Biochemist: This site on universal stress protein E combines a strand's polar backbone with greasy helical surfaces and scattered charges. How does one minibinder satisfy them all?

The target is: MAMYQNMLVVIDPNQDDQPALRRAVYLHQRIGGKIKAFLPIYDFSYEMTTLLSPDERTAMRQGVISQRTAWIHEQAKYYLNAGVPIEIKVVWHNRPFEAIIQEVISGGARFGAKNGAPT

The starting binder is: VNEKLKNKIEALVLQSKDGKGLITIIIPATMNSEKWKKEFLKLLKKTFAKVPKKDQDLFDGAEFKLVEEEVPN

The predicted pose of the binder on its target:
Amino acid sequence: MAMYQNMLVVIDPNQDDQPALRRAVYLHQRIGGKIKAFLPIYDFSYEMTTLLSPDERTAMRQGVISQRTAWIHEQAKYYLNAGVPIEIKVVWHNRPFEAIIQEVISGGARFGAKNGAPT
Amino acid sequence: VNEKLKNKIEALVLQSKDGKGLITIIIPATMNSEKWKKEFLKLLKKTFAKVPKKDQDLFDGAEFKLVEEEVPN
């Protein structure tokens, strides 16, 4: 019955406190469901520079994604340590609302039904 | 930042007609939600109309329900 409580939680990159995540954890504990903490990021100045090769640009994006992923993990650590399953996803995208919609449509909310085969 | 928005969230619920395809999108209110909400809903409806027909029955008759909440610390 709790199968359909797929919660896509948009992370606010400008503050450590994440009320949206706190609410999602509350809902998960009451009615079950899955939580994906989602952060689309983009740096316009960085993407427009001519000082980086394509490979350097890709490596920098991956480094920023990794840093932000670790930062979200830190904000969620007490929930994770308490056994609340939270998927964390950071994507590089210049239109945050479009990224959110793509995540909804591409089956992001159905991730728990993947049977965990690759993990 | 508006202190009243610090602990507020907005939830957009997308539910299929059969009630099984529930997706809840939870956005912190600090992201200046009034302007972004209007553009987000507009973009969502536009993108939803472009979903392949085989996937549209998941969202056919779907309702958008906006819930504003204050979340305690």

Structural biologist: We can compare variants, each against the best so far, the baseline. All structures and outcomes here are computed predictions, plausible but unverified by experiment.

Biochemist: The first round combines L43A and N73E in the binder. What happens?

Structural biologist: Helical Leu43 rests against the target's Phe97 and Glu98, while terminal Asn73 grazes its Arg22. Predicted binding is about the same, so the baseline stays. Both replacements make only glancing contact, suggesting that leucine's packing is dispensable.

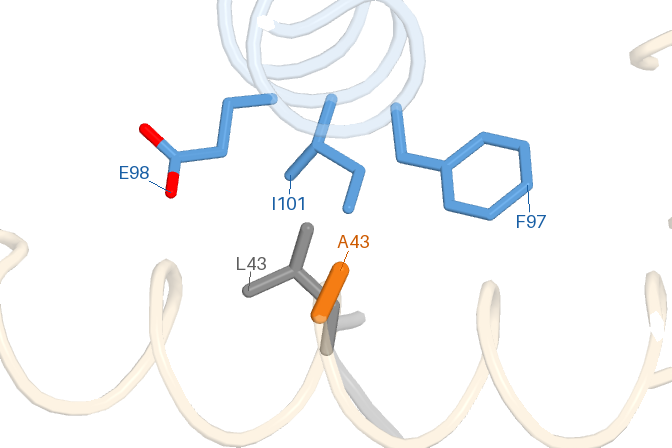
L43A beside target Phe97, Glu98 and Ile101, with the old side chain gray, the new one orange and target residues blue. In every panel, a dashed line is a polar contact in that particular model; the discussion ignores those that don't recur across predictions.

Biochemist: What about L43K, putting a charge by the target's Phe97 and Glu98?

Structural biologist: It is expected neither to help nor to hurt. Lysine only brushes those residues and Ile101, forming no salt bridge with Glu98. Leucine stays.

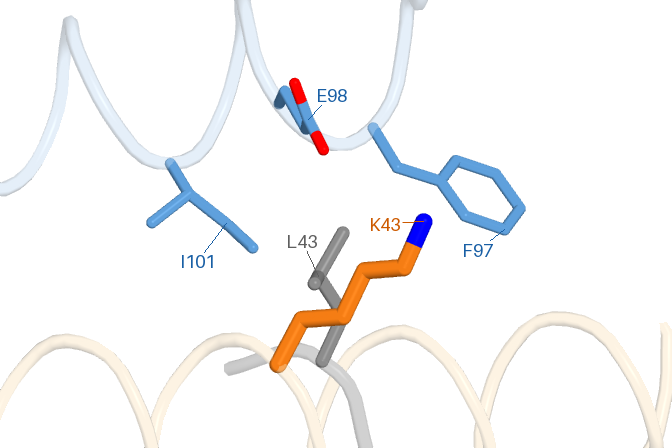
L43K near target Phe97, Glu98 and Ile101.

Biochemist: And L22K, in the binder's second strand?

Structural biologist: Leu22 lies against the target's Tyr4. Predicted binding holds level, and the mutation is set aside. Lysine loses that packing but makes a backbone hydrogen bond to target Asn6, which may compensate.

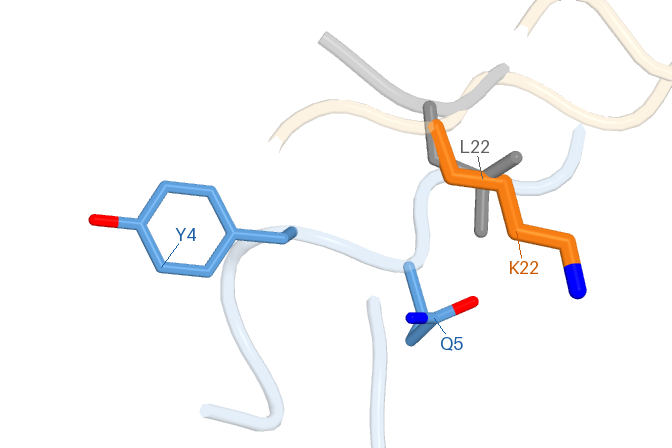
L22K beside target Tyr4 and Gln5.

Biochemist: Further along that strand, what do I26M and P28K do?

Structural biologist: Ile26 pairs with the backbone of target Leu8 and Val10 and contacts Ala20 and Ala24; Pro28 meets target Val10 and Asp12. Together the mutations are predicted to impair binding and are dropped. The model cannot place this binder reliably. Two flexible side chains may fit less well than a branched one and a rigid ring, but neither can be blamed alone.

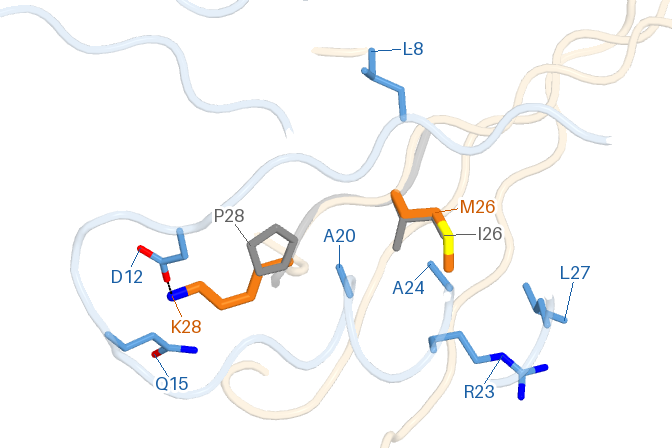
I26M and P28K with target Leu8, Asp12, Ala20 and Ala24.

Biochemist: How about W36A with V51L?

Structural biologist: Trp36, in the binder's first helix, touches target Phe97, and loop residue Val51 touches target Ile105. Predicted binding is stronger, making this the baseline. Both replacements keep those partners, and binder Leu22 gains contact with target Gln5 and a backbone bond to Asn6. Removing bulk or extending the loop side chain might seat the binder better; their contributions aren't separated.

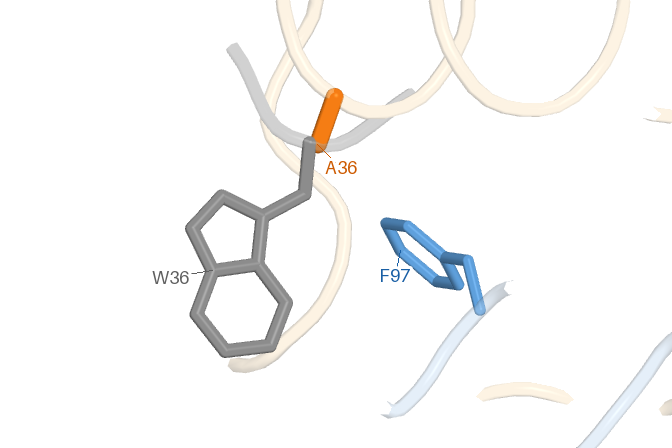
W36A next to target Phe97.

Biochemist: What follows from F40R and L43Y in that helix?

Structural biologist: Phe40 sits against the target's Phe97, Ile100 and Ile101, and Leu43 now against its Glu98 and Ile101. By the model, this variant is far less likely to bind, so it is rejected. No dependable arrangement emerges. Since position 43 tolerates alanine and lysine, I suspect arginine's charge in a hydrophobic patch, although tyrosine could contribute.

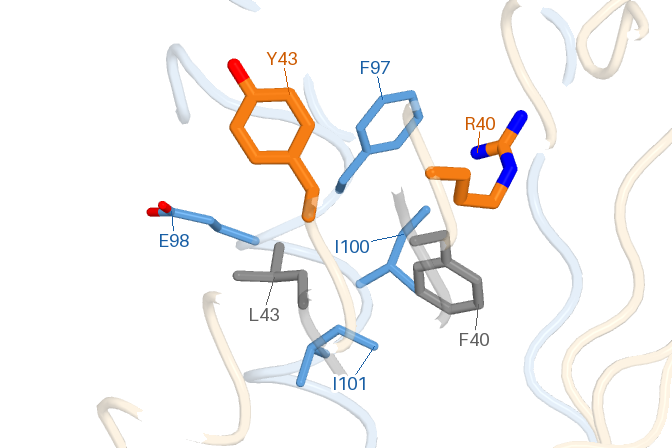
F40R and L43Y with target Phe97, Glu98, Ile100 and Ile101.

Biochemist: And T47A, another turn along?

Structural biologist: Thr47 contacts the target's Ile101 and Ile105. The mutation is predicted to improve binding greatly and joins the baseline. Alanine keeps the Ile105 contact, while binder Leu43 leaves target Glu98. Fewer contacts hardly explain the gain, but alanine favors helices and avoids burying a hydroxyl against hydrocarbon, either of which could matter.

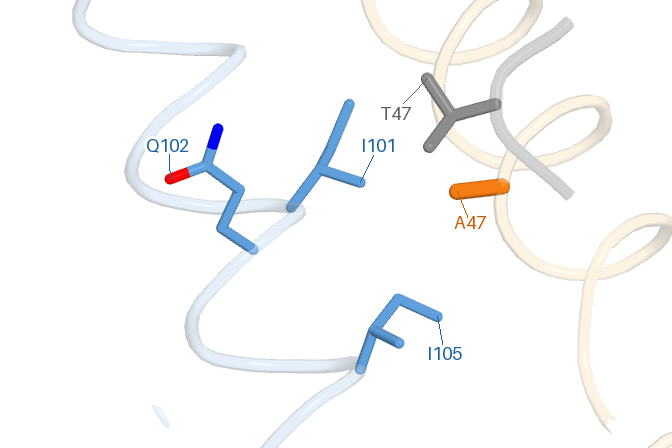
T47A near target Ile101, Gln102 and Ile105.

Biochemist: What if T24Y and F40W bring in larger aromatic groups?

Structural biologist: Strand residue Thr24 hydrogen-bonds to target Gln5, touches Met7 and pairs with the backbone of Asn6 and Leu8. Phe40 occupies its hydrophobic patch. Predicted binding is much weaker, and neither is kept. Tyr24 retains the pairing but loses the Gln5 bond, while Trp40 trades target Ile101 for Val10. The binder shifts, pulling its Ile9 off target Pro19 and Ala20, perhaps because one or both rings are too bulky.

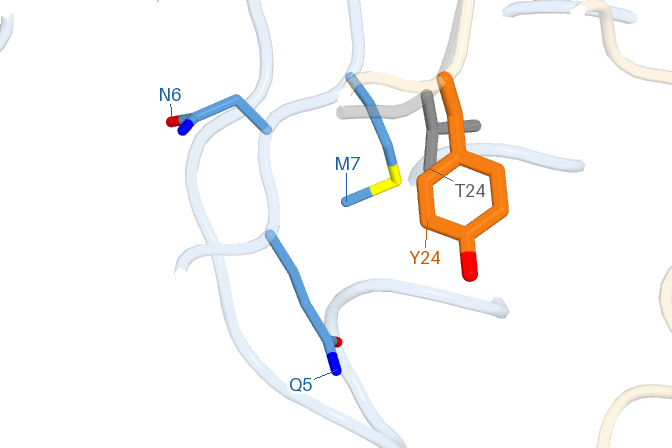
T24Y alongside target Gln5, Asn6 and Met7.

Biochemist: How does N32M fare?

Structural biologist: Asn32, in a binder loop, only skims target Phe97. This mutation is expected to help and is carried forward. Methionine settles against the ring, where its flexible, nonpolar chain probably suits the surface better than an amide.

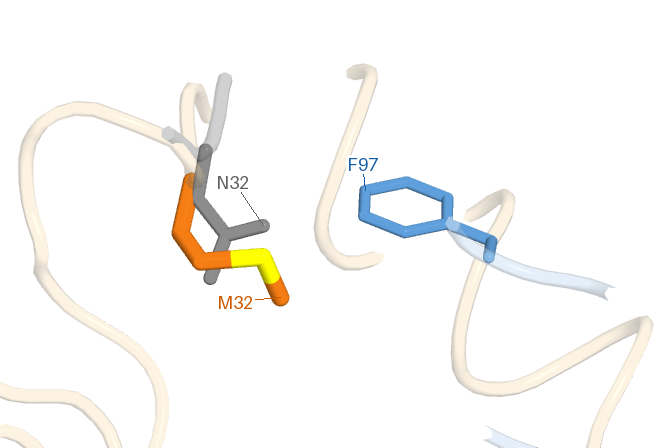
N32M beside target Phe97.

Biochemist: And N73D at the binder's tail?

Structural biologist: Asn73 now hydrogen-bonds to target Arg22. Predicted binding hardly moves, so asparagine stays. Aspartate forms a salt bridge with Arg22 but approaches the target's negative Asp17, and binder Lys6 loses its bond to target Gln15. These effects may cancel.

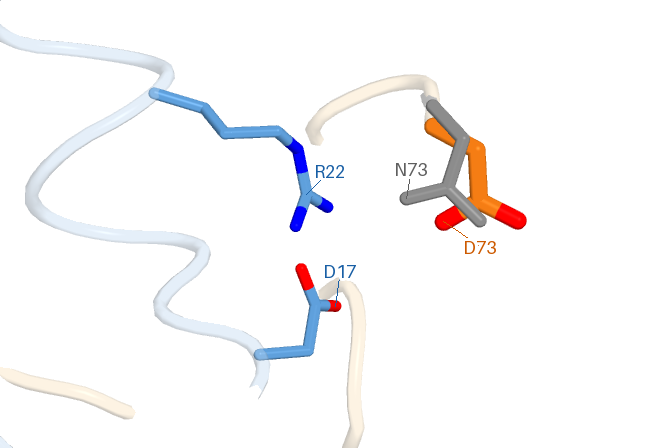
N73D with target Asp17 and Arg22.

Biochemist: Back in the helix, what about F40M with A47I?

Structural biologist: Phe40 spans target Phe97, Ile100 and Ile101, while Ala47 lightly meets Ile101 and Ile105. The pair is expected to hurt badly and is discarded. Met40 retains only Phe97, although Ile47 presses against both its neighbors. Lost aromatic coverage, crowding at position 47, or both could be responsible.

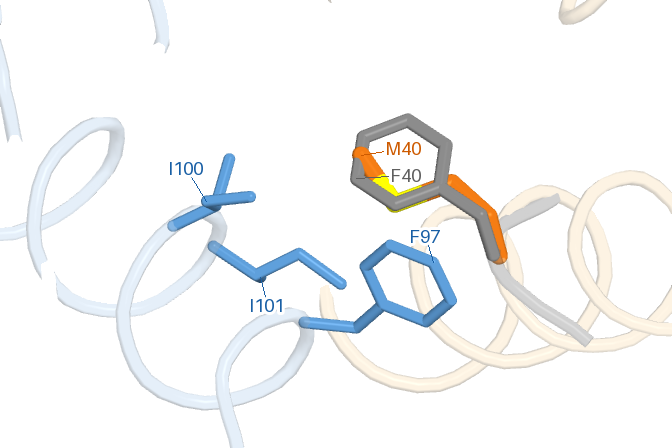
F40M by target Phe97, Ile100 and Ile101.

Biochemist: What does a round with I9V and N73Q give?

Structural biologist: Ile9, on the first strand, covers target Pro19 and Ala20; Asn73 bonds to target Arg22. The model finds binding about equally likely, leaving the baseline alone. Glutamine loses the hydrogen bond, but valine keeps both partners, so a smaller hydrophobic group apparently suffices.

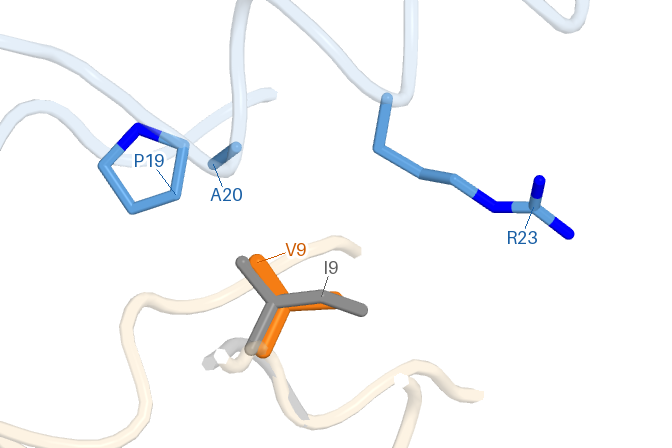
I9V near target Pro19, Ala20 and Arg23.

Biochemist: And I23L, in the second strand?

Structural biologist: Ile23 leans on target Phe111. Predicted binding is essentially unchanged, and isoleucine remains. Leucine contacts target Val104 instead, plausibly an even exchange of nonpolar partners.

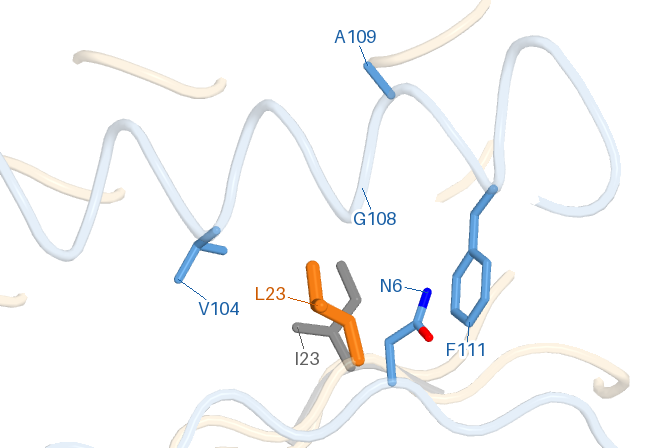
I23L with target Val104 and Phe111.

Biochemist: What about I9Q, at the position facing target Pro19 and Ala20?

Structural biologist: That is predicted to impair binding severely, so Ile9 stays. Glutamine keeps both contacts and adds a hydrogen bond to target Arg23, but binder Lys6, Asn7 and Lys20 lose theirs to target Gln15, Arg22 and Tyr4, respectively. A polar amide probably suits this nonpolar spot poorly and disturbs the fit elsewhere.

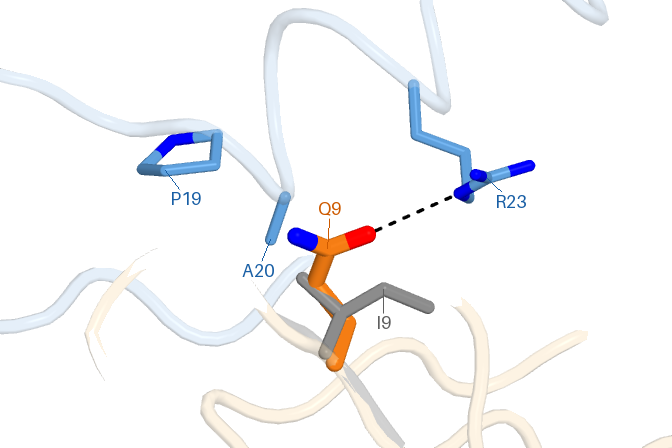
I9Q beside target Pro19, Ala20 and Arg23.

Biochemist: What does N73Q do alone, given asparagine's bond to target Arg22?

Structural biologist: It makes no appreciable difference to predicted binding and isn't adopted. Glutamine merely grazes target Asp17 and Arg22, suggesting that this terminal hydrogen bond is worth little.

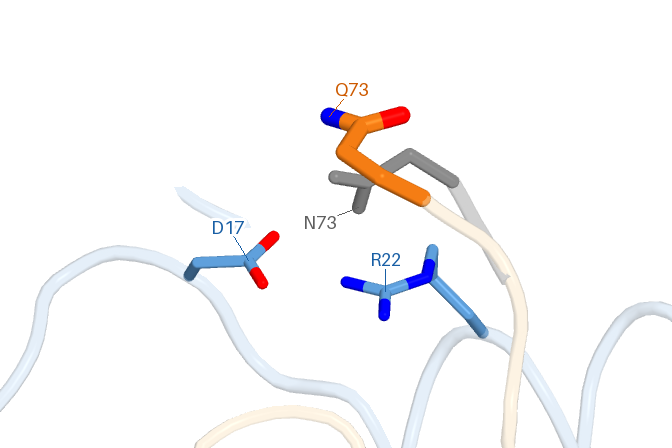
N73Q near target Asp17 and Arg22.

Biochemist: And L22K on the present baseline?

Structural biologist: Leu22 now touches target Met3 and Gln5 and pairs with the backbone of Tyr4 and Asn6. Expected binding is similar, so leucine remains. Lysine keeps the Asn6 pairing and hydrogen-bonds to Gln5, perhaps offsetting the lost Met3 contact and backbone bonds to Tyr4.

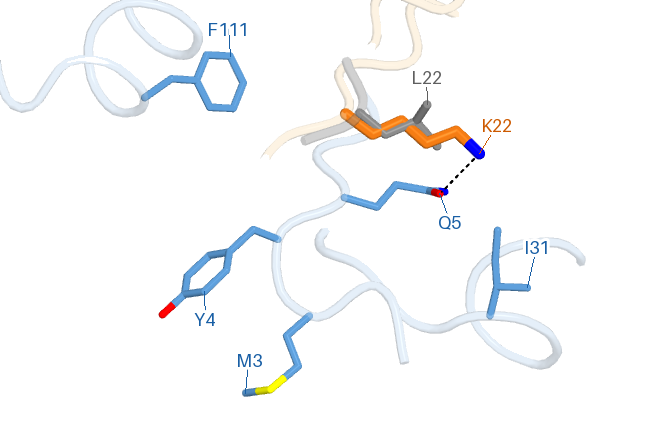
L22K with target Met3, Tyr4 and Gln5.

Biochemist: What happens with E39W in the first helix?

Structural biologist: Glu39 lies against target Phe97. By the model, the variant is no more or less likely to bind, and glutamate stays. Tryptophan also meets Phe97, and binder Leu43 gains contact with target Ile101, but the extra ring seems to offer no net benefit.

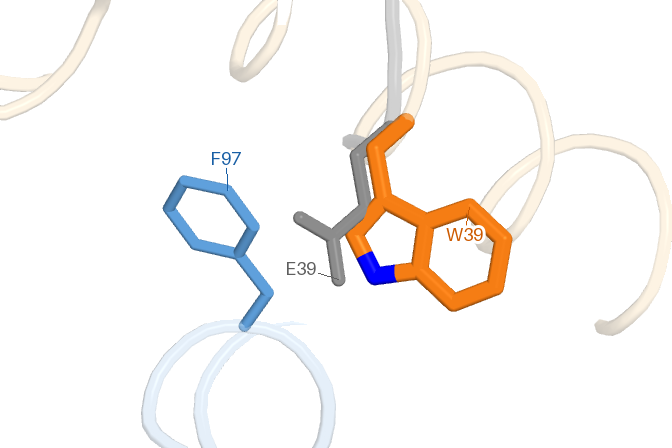
E39W next to target Phe97.

Biochemist: Which design comes out best overall?

Structural biologist: The one carrying N32M, W36A, T47A and V51L, whose predicted binding is much stronger than the starting binder's.

Its sequence is: VNEKLKNKIEALVLQSKDGKGLITIIIPATMMSEKAKKEFLKLLKKAFAKLPKKDQDLFDGAEFKLVEEEVPN

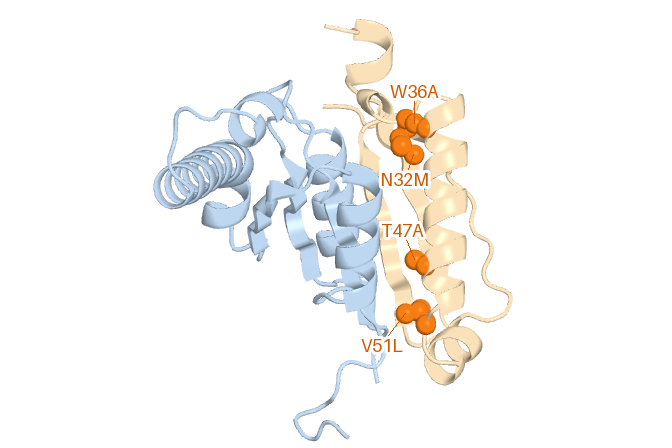
The whole final complex, with the target pale blue, the binder pale orange and side chains that differ from the start as orange spheres.

Biochemist: So what does this target want from a binder?

Structural biologist: The predictions favor a paired strand flanked by well-fitted hydrophobic side chains. Binder residues 22, 24 and 26 bond to the target's backbone from Tyr4 to Val10. They favor keeping Thr24, Ile26 and Pro28, although the evidence comes from double mutations. Binder position 9 suits a branched, nonpolar residue, isoleucine or valine, over target Pro19 and Ala20.

Against the target's helix from Phe97 to Ile105, the model prefers a binder with phenylalanine at 40, small alanine at 47 and nonpolar methionine at 32, plus Ala36 and Leu51 as a pair. It argues against glutamine at 9 and threonine at 47. Replacing Phe40 also looks risky: every such variant has much weaker predicted binding, though each carries a second mutation. Binder positions 22, 23, 39, 43 and 73 tolerate the substitutions tried, and an added salt bridge or aromatic ring among them brings no predicted gain.